Reshaping a nanobody against PqqD

The target was pyrroloquinoline quinone biosynthesis protein PqqD from candidate division MSBL1: MELSKHAKVRMEKFGAVIFDTLKEDVFTTNEQGAEIVQLLQNGKSQREIIEELTNRYDENHDDIASDVNNFLDELAEKEILVGVE

The starting binder was a 121-residue nanobody: QVQLVESGGGSVQAGGSLRLSCAASGYISSSGAMAWFRQAPGKGDERVAVIFLGDGDTNYADSVKGRFTISQDNAKNTVYLQMNSLKPEDTALYYCASLSPSSRFRLELNWGQGTQVTVSS

Structure prediction before any mutation:
Amino acid sequence: MELSKHAKVRMEKFGAVIFDTLKEDVFTTNEQGAEIVQLLQNGKSQREIIEELTNRYDENHDDIASDVNNFLDELAEKEILVGVE
Amino acid sequence: QVQLVESGGGSVQAGGSLRLSCAASGYISSSGAMAWFRQAPGKGDERVAVIFLGDGDTNYADSVKGRFTISQDNAKNTVYLQMNSLKPEDTALYYCASLSPSSRFRLELNWGQGTQVTVSS
Repeated sequence: MELSKHAKVRMEKFGAVIFDTLKEDVFTTNEQGAEIVQLLQNGKSQREIIEELTNRYDENHDDIASDVNNFLDELAEKEILVGVE
Repeated sequence: QVQLVESGGGSVQAGGSLRLSCAASGYISSSGAMAWFRQAPGKGDERVAVIFLGDGDTNYADSVKGRFTISQDNAKNTVYLQMNSLKPEDTALYYCASLSPSSRFRLELNWGQGTQVTVSS
């Protein structure tokens, strides 16, 4: 899975702003969401993202996995993330 | 749903000043932020300034740092952008945005309609 070539990411202090230049749409994250976007830009898989956040935040792995899955599903529904199974 | 109304735009000569206002109708979370963006002719959107509503922390684009100041009036649900030492390259449609938490990783972004700023040399 990878970010669409039409998705332009800008990292901000509050999070990330993703501009879809094809649909002229905007998707905005908080700081933790921006970490996921950065990991996606670095070619990380869903499993790797869940592992990184589980280690970074002292939280239940299944809870983090659920939250990450929901976020990636939303990105895929908006066609910001492509190649998703 | 938050509605945002910008005002204060206009035409000014280089070196001049303008003060933009963004009035919000509705609730904006103290965990959120307000920002000013601009779109210059032939360019994409640029985030000019942001203010975090909880602690009042701010951040500015390098292109306006030292010249522009974002501020808030908590009692009136309004943010301002004081623009000093204006340059022709500051000519743009300026619009404000609210950024509110909506889920674990997401902010909801709402835009105003914008106010035109034109700086002539």

The site spanned the target's strands and neighbouring helices. The binder's CDR3 loop ran along target Thr28 to Asn30 and reached the helices, while CDR2 met target Lys13 and Phe14. Numbering is sequential along each chain, not by an antibody scheme.

Every structure and binding effect here was computed, not measured. Each step applied one or more binder swaps to the baseline, the best design so far.

1. Following Phe105Met, the complex showed weaker predicted binding. In CDR3, methionine kept the backbone hydrogen bond with target Asn30 and most of the ring's packing, but lost target Val68. Binder Arg104 also lost its hydrogen bond to target Gln32. A slim, flexible chain probably filled the space between the helices less well.

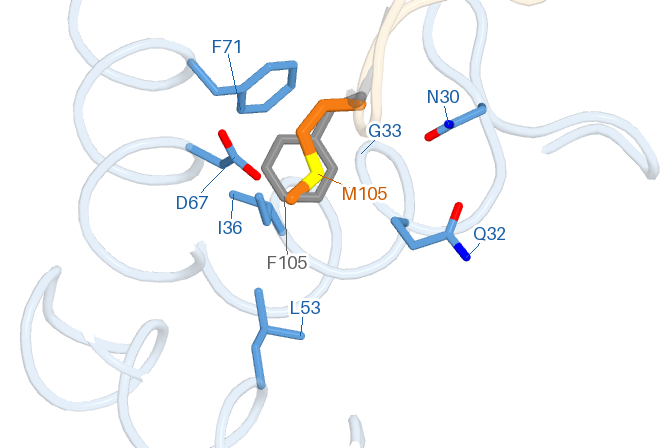
Phe105Met, with the old side chain gray, the new one orange, and target residues including Ile36 and Phe71 blue. Here and below, any dashes link polar atoms that lie close in one sampled model; the discussion ignores those that don't recur across predictions.

2. The Leu99Asp, Arg104Glu and Arg106Lys variant was expected to bind far less tightly than the baseline, and could not be placed reliably. Among these CDR3 residues, Leu99 had rested on target Phe14, Arg104 had paired with target Glu59 and Asp67, and Arg106 with target Glu74. Reversing the charge at 104 plausibly turned attraction into repulsion, though no swap was isolated.

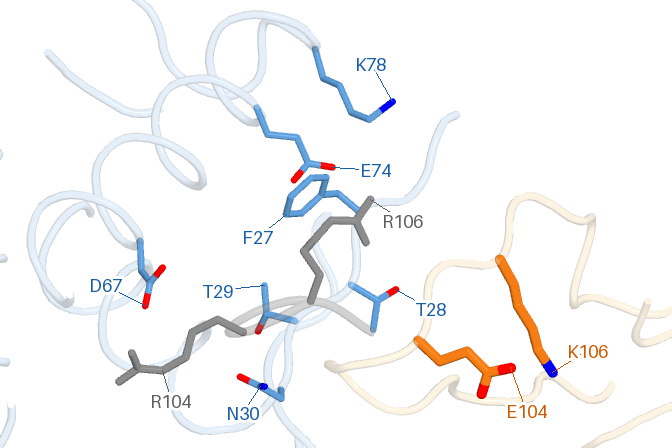
Arg106Lys and Arg104Glu laid onto the earlier pose, near target Asp67 and Glu74.

3. After Asp57Asn, Leu99Thr and Leu109Arg, modelled affinity fell sharply, with no dependable pose. CDR2's Asp57 had formed a salt bridge with target Lys13, and the leucines had covered target Phe14 and Thr28. Losing that charge while making both packing positions polar may have been too costly.

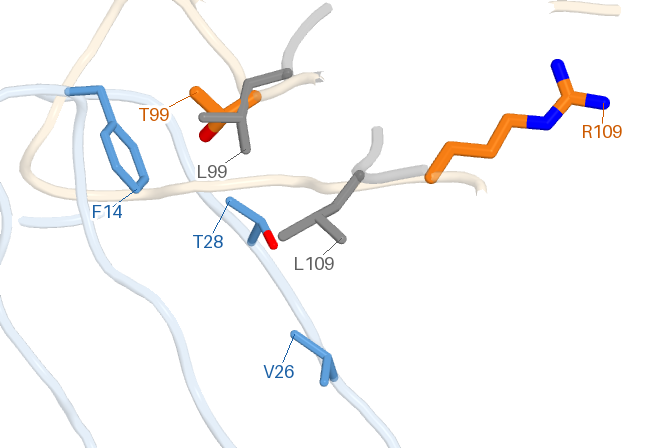
Leu109Arg and Leu99Thr laid onto the earlier pose, beside target Phe14, Val26 and Thr28.

4. Carrying Ser102Ala, the binder was predicted to bind about like the baseline. Neither residue at this CDR3 position steadily touched the target, suggesting the hydroxyl mattered little. Binder Arg106 lost some contacts without evident cost, and serine stayed.

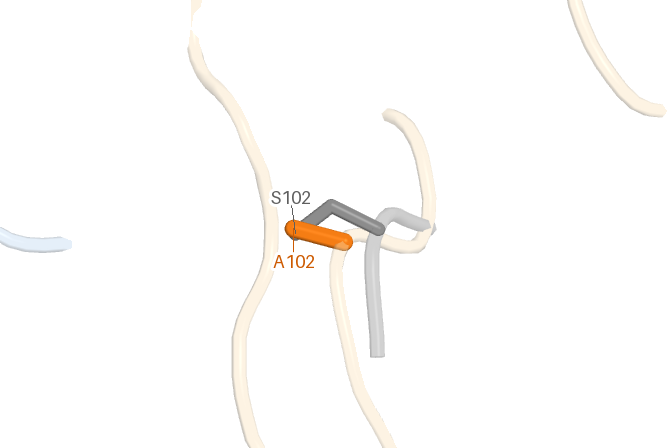
Ser102Ala, with no target residue close enough to draw.

5. Following Val50Trp, Phe105Thr and Arg106His, computed binding was severely impaired and the pose uncertain. CDR2's Val50 had touched target Phe14, where tryptophan might crowd. Threonine probably could not replace the ring against the target's helices, and mostly neutral histidine was a poor candidate for the salt bridge with target Glu74.

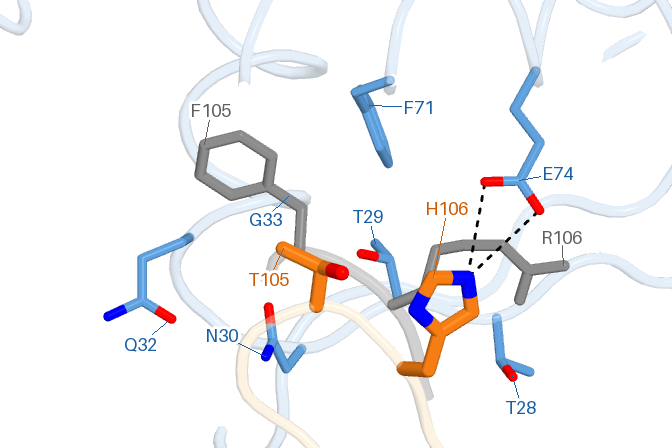
Phe105Thr and Arg106His near target Asn30, Phe71 and Glu74.

6. The Asp57His and Leu99His variant looked far weaker than the baseline in the prediction. No trustworthy structure emerged, but the swaps removed the acid facing target Lys13 and put a polar ring where leucine had met target Phe14. Either could have hurt.

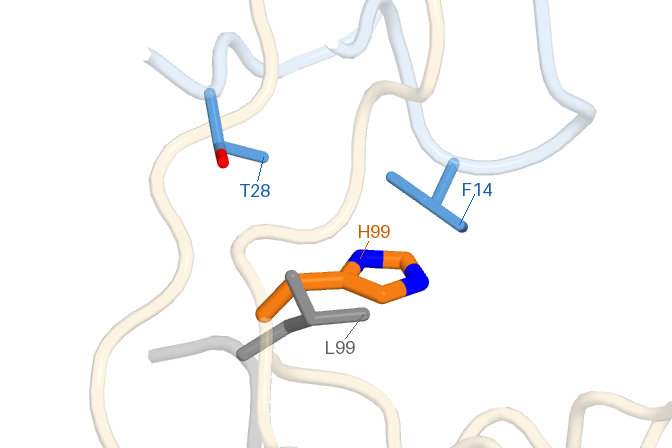
Leu99His laid onto the earlier pose, beside target Phe14 and Thr28.

7. After Arg106Gly and Leu107Asn, the binder suffered a large loss in predicted affinity and had no clear placement. Both original CDR3 residues had hydrogen-bonded to the backbone of target Thr28 and packed along its strand. Flexible glycine and polar asparagine may have loosened this pairing.

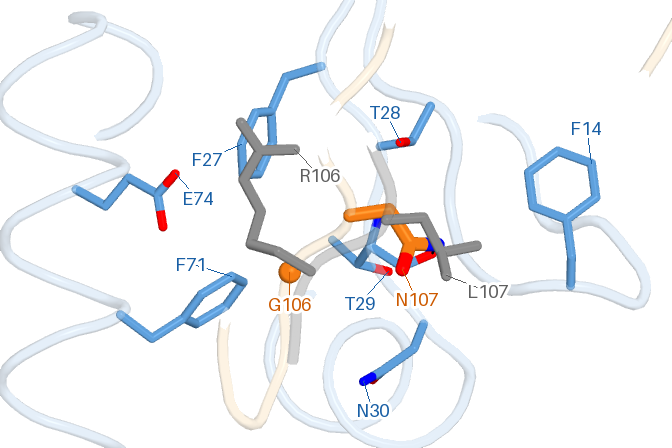
Leu107Asn and Arg106Gly near target Phe27, Thr28 and Glu74.

8. Carrying Gly32Phe, the binder bound better in the model and became the new baseline. The CDR1 glycine had made no lasting contact, whereas phenylalanine lay against target Phe14, probably burying more of that hydrophobic ring. Binder Phe37 also gained packing on target Phe19, although binder Asp45 lost a hydrogen bond to target Arg10.

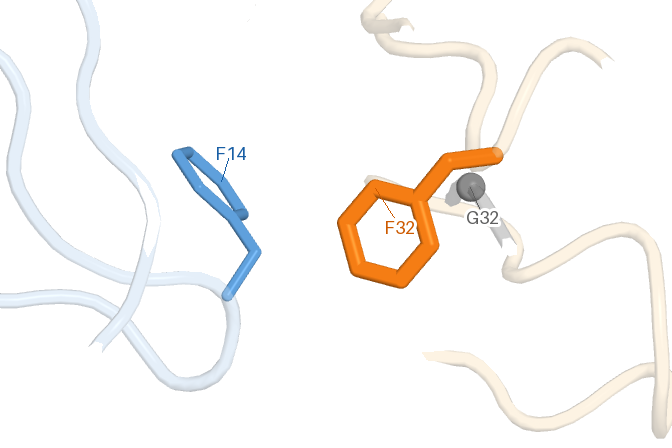
Gly32Phe beside target Phe14.

9. Following Arg106His, Leu107Ile and Leu109Gly, predicted binding dropped steeply, leaving the geometry unresolved. The swaps removed the arginine paired with target Glu74 and both leucines lying on target Thr28. Isoleucine stayed hydrophobic but branched closer to the backbone, and glycine offered no side chain, so the fit along the strand probably suffered.

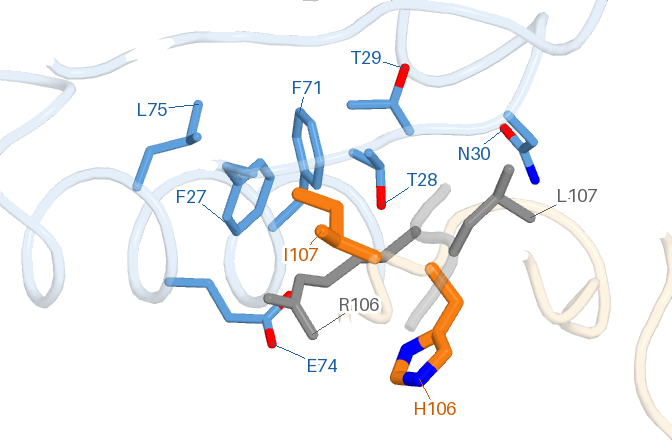
Leu107Ile and Arg106His laid onto the earlier pose, near target Thr28, Phe71 and Glu74.

10. The Ser102Gly and Leu109Phe variant was expected to bind much less tightly, and its pose was unreliable. Of the two original residues, only Leu109 had steadily touched the target, at Thr28. A rigid ring may have fitted poorly there on this baseline.

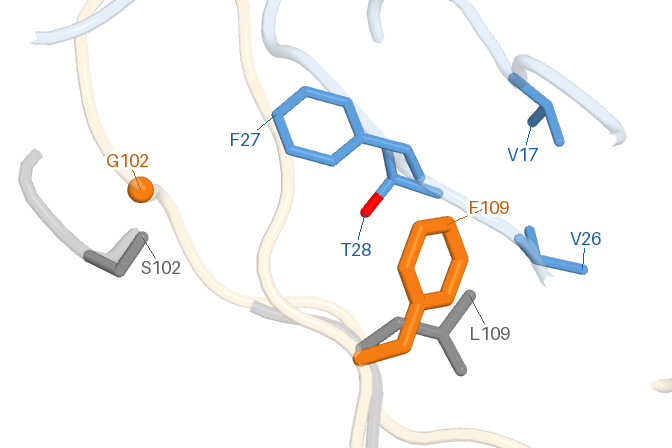
Leu109Phe and Ser102Gly laid onto the earlier pose, with target Val17, Val26 and Thr28.

11. After Ile28Thr and Leu109Phe, computed affinity was far below the baseline's. Binder position 28, in CDR1, made no stable contact before or after. Phe109 only grazed target Thr28, where leucine had packed, and binder Arg104 and Leu107 each lost a hydrogen bond. The ring may have unsettled CDR3, though an indirect effect from CDR1 remained possible.

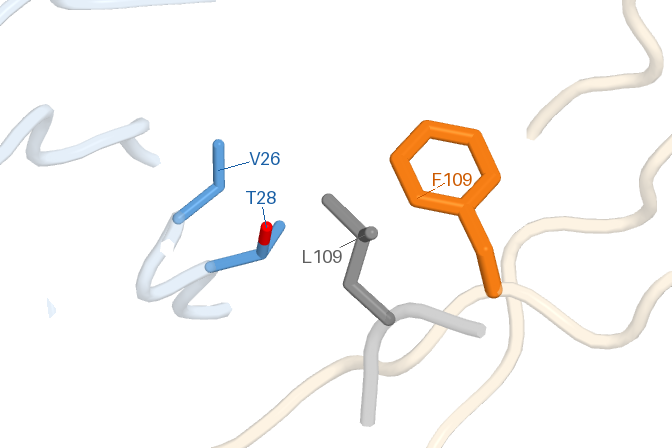
Leu109Phe beside target Val26 and Thr28.

12. Carrying Phe52Gly, Arg104Phe and Leu107His, the binder was predicted to bind far worse, with no convincing arrangement. It gave up the CDR2 ring on target Lys13 and Phe14, the charge facing target Glu59 and Asp67, and a leucine along the target's strand. Any of these could have contributed.

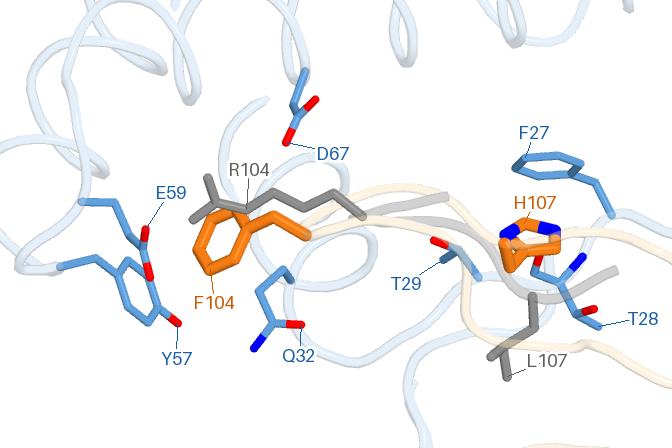
Leu107His and Arg104Phe near target Thr28, Glu59 and Asp67.

13. Following Ala33Leu, the modelled complex showed impaired binding. Unlike alanine, this CDR1 leucine reached target Val17, and the pose shifted. Binder Arg47, in the framework, gained contacts with target Glu24 and Val26 but lost its salt bridge to target Glu12, while binder Phe37 and Asp45 left target Phe19. The gains apparently did not cover the losses.

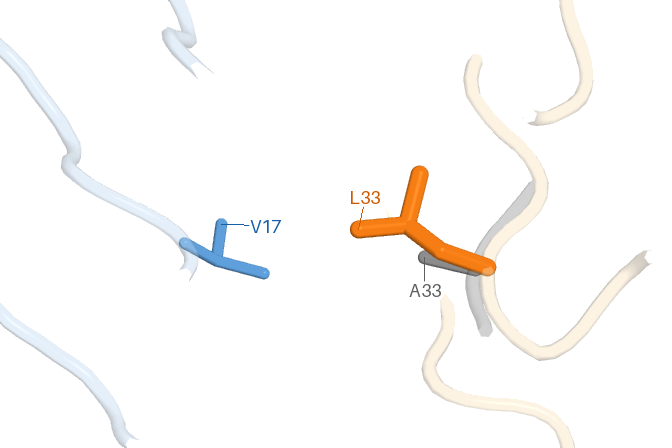
Ala33Leu beside target Val17, with the old binder laid onto the new pose.

14. The Asp57Ile, Ser103Gln and Arg106His variant was computed to bind far less tightly and could not be positioned with confidence. Binder Ser103 had only brushed target Asn30, so removing the charged partners of target Lys13 and Glu74 seemed the likelier cause.

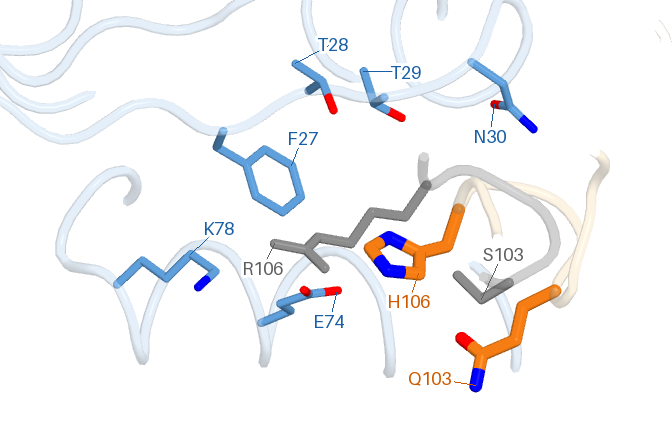
Arg106His and Ser103Gln near target Phe27, Asn30 and Glu74.

15. After Ser31Asp, Ala33Leu and Leu109Phe, the binder gained predicted affinity, and all three swaps entered the baseline. In CDR1, Asp31 skimmed target Phe14, and Leu33 packed on target Phe14 and Val17. Phe109 kept leucine's contact with target Thr28 and added target Val26. The pose shifted, and binder Arg47 traded its salt bridge with target Glu12 for one with Glu24. Leu33 and Phe109 had each appeared in losing variants, so perhaps the shift associated with Leu33 gave the ring room, though Asp31 could also have helped.

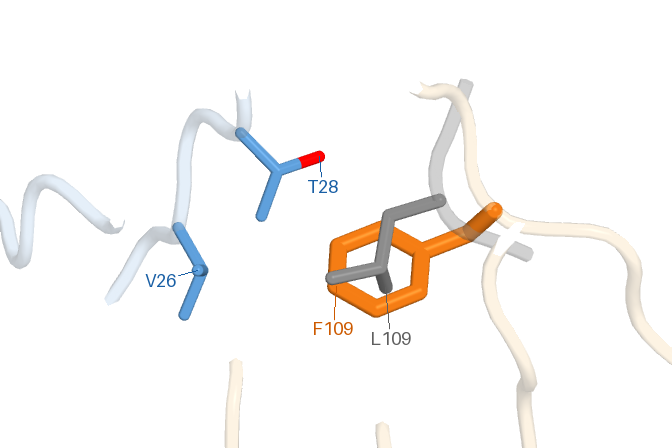
Leu109Phe with target Val26 and Thr28.

16. Carrying Ser30Leu and Gly54Glu, the binder was predicted to bind better still, and both swaps were kept. Neither position, in CDR1 and CDR2 respectively, held a steady target contact before or after, and binder Leu33 lost its packing on target Phe14 and Val17. The contacts did not explain this gain.

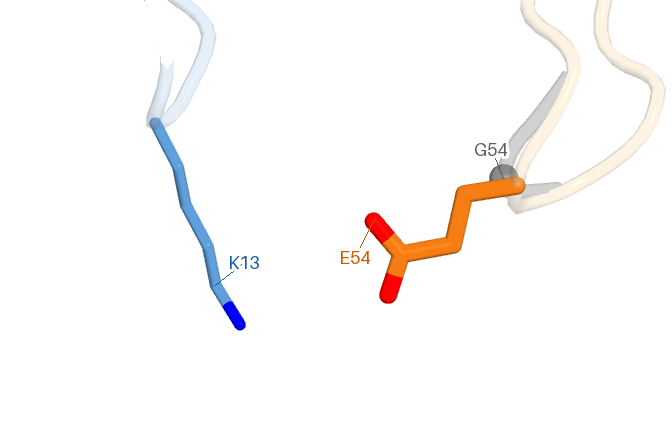
Gly54Glu with target Lys13.

17. Following Ser102Gly, computed binding was essentially unchanged, so the baseline stood. Like serine and alanine, glycine made no persistent contact here. That tolerance hinted that Leu109Phe had been the problem in step 10, although the baseline had since changed.

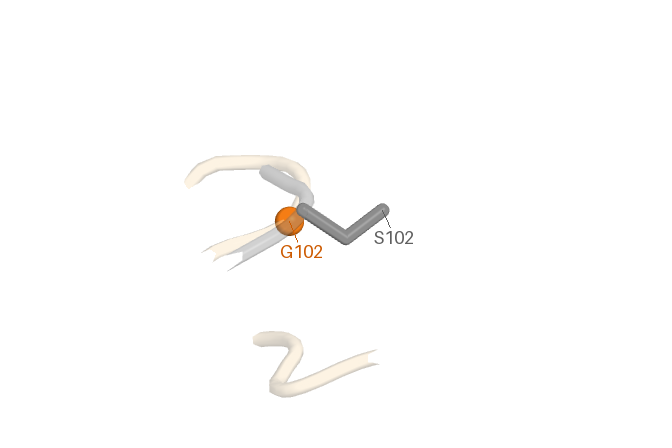
Ser102Gly, with no target residue near enough to show.

18. The Ser103Asp and Arg104Gly variant was expected to bind far more weakly. Glycine preserved the backbone hydrogen bond to target Asn30 but lost arginine's bond to target Gln32 and its salt bridges with target Glu59 and Asp67. Asp103 lost serine's light touch on target Asn30. Removing a positive charge and adding a negative one probably suited this acidic patch poorly.

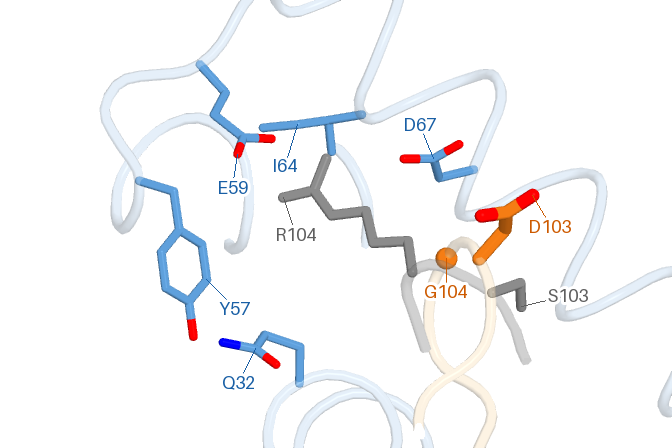
Arg104Gly and Ser103Asp near target Gln32, Glu59 and Asp67.

19. After Asp57Trp, Arg106Ser and Leu107Ser, modelled affinity fell heavily, and no reliable pose remained. In the baseline, binder Asp57 had paired with target Arg10, binder Arg106 with target Glu74, and binder Leu107 had packed on target Phe14 and Thr28 to Asn30. Neutral tryptophan and two small serines were unlikely to sustain those interactions.

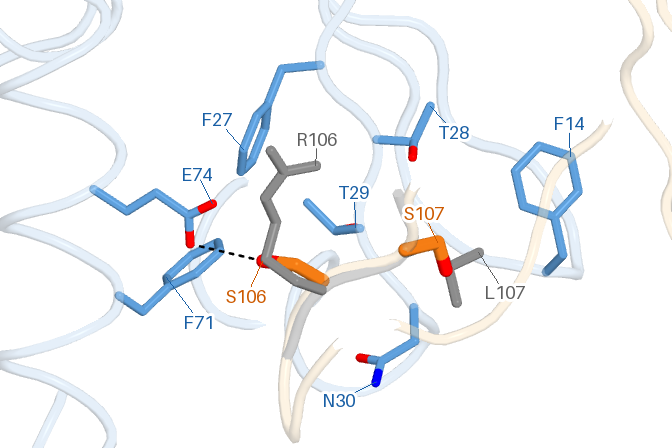
Arg106Ser and Leu107Ser near target Phe14, Thr28 and Glu74.

The best design came from step 16 and was predicted to bind far better than the start. It carried Ser30Leu, Ser31Asp, Gly32Phe, Ala33Leu, Gly54Glu and Leu109Phe: QVQLVESGGGSVQAGGSLRLSCAASGYISLDFLMAWFRQAPGKGDERVAVIFLEDGDTNYADSVKGRFTISQDNAKNTVYLQMNSLKPEDTALYYCASLSPSSRFRLEFNWGQGTQVTVSS

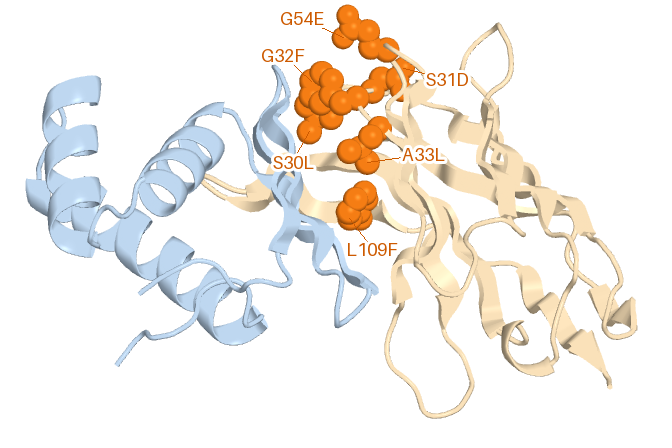
The final complex, with the target pale blue, the binder pale orange and the changed side chains as orange spheres.

Against this target, the predictions favored an intact CDR3 core: Arg104 facing target Glu59 and Asp67, aromatic Phe105 against the helices, Arg106 pairing with target Glu74, and hydrophobic Leu107 backbone-bonded to target Thr28. Every variant that altered this stretch fared worse, although only Phe105 was changed alone.

Around that core, they favored hydrophobic cover for target Phe14 from binder Phe32 and Leu99. The best design also kept aromatic Phe52 on the target's strands and acidic Asp57 beside target Arg10. Binder position 102 tolerated small residues, while the bulkier Leu33 and Phe109 paid off only when introduced together with Asp31. The predictions argued against adding that bulk piecemeal, removing charges that paired with the target, or making the packing residues small or polar.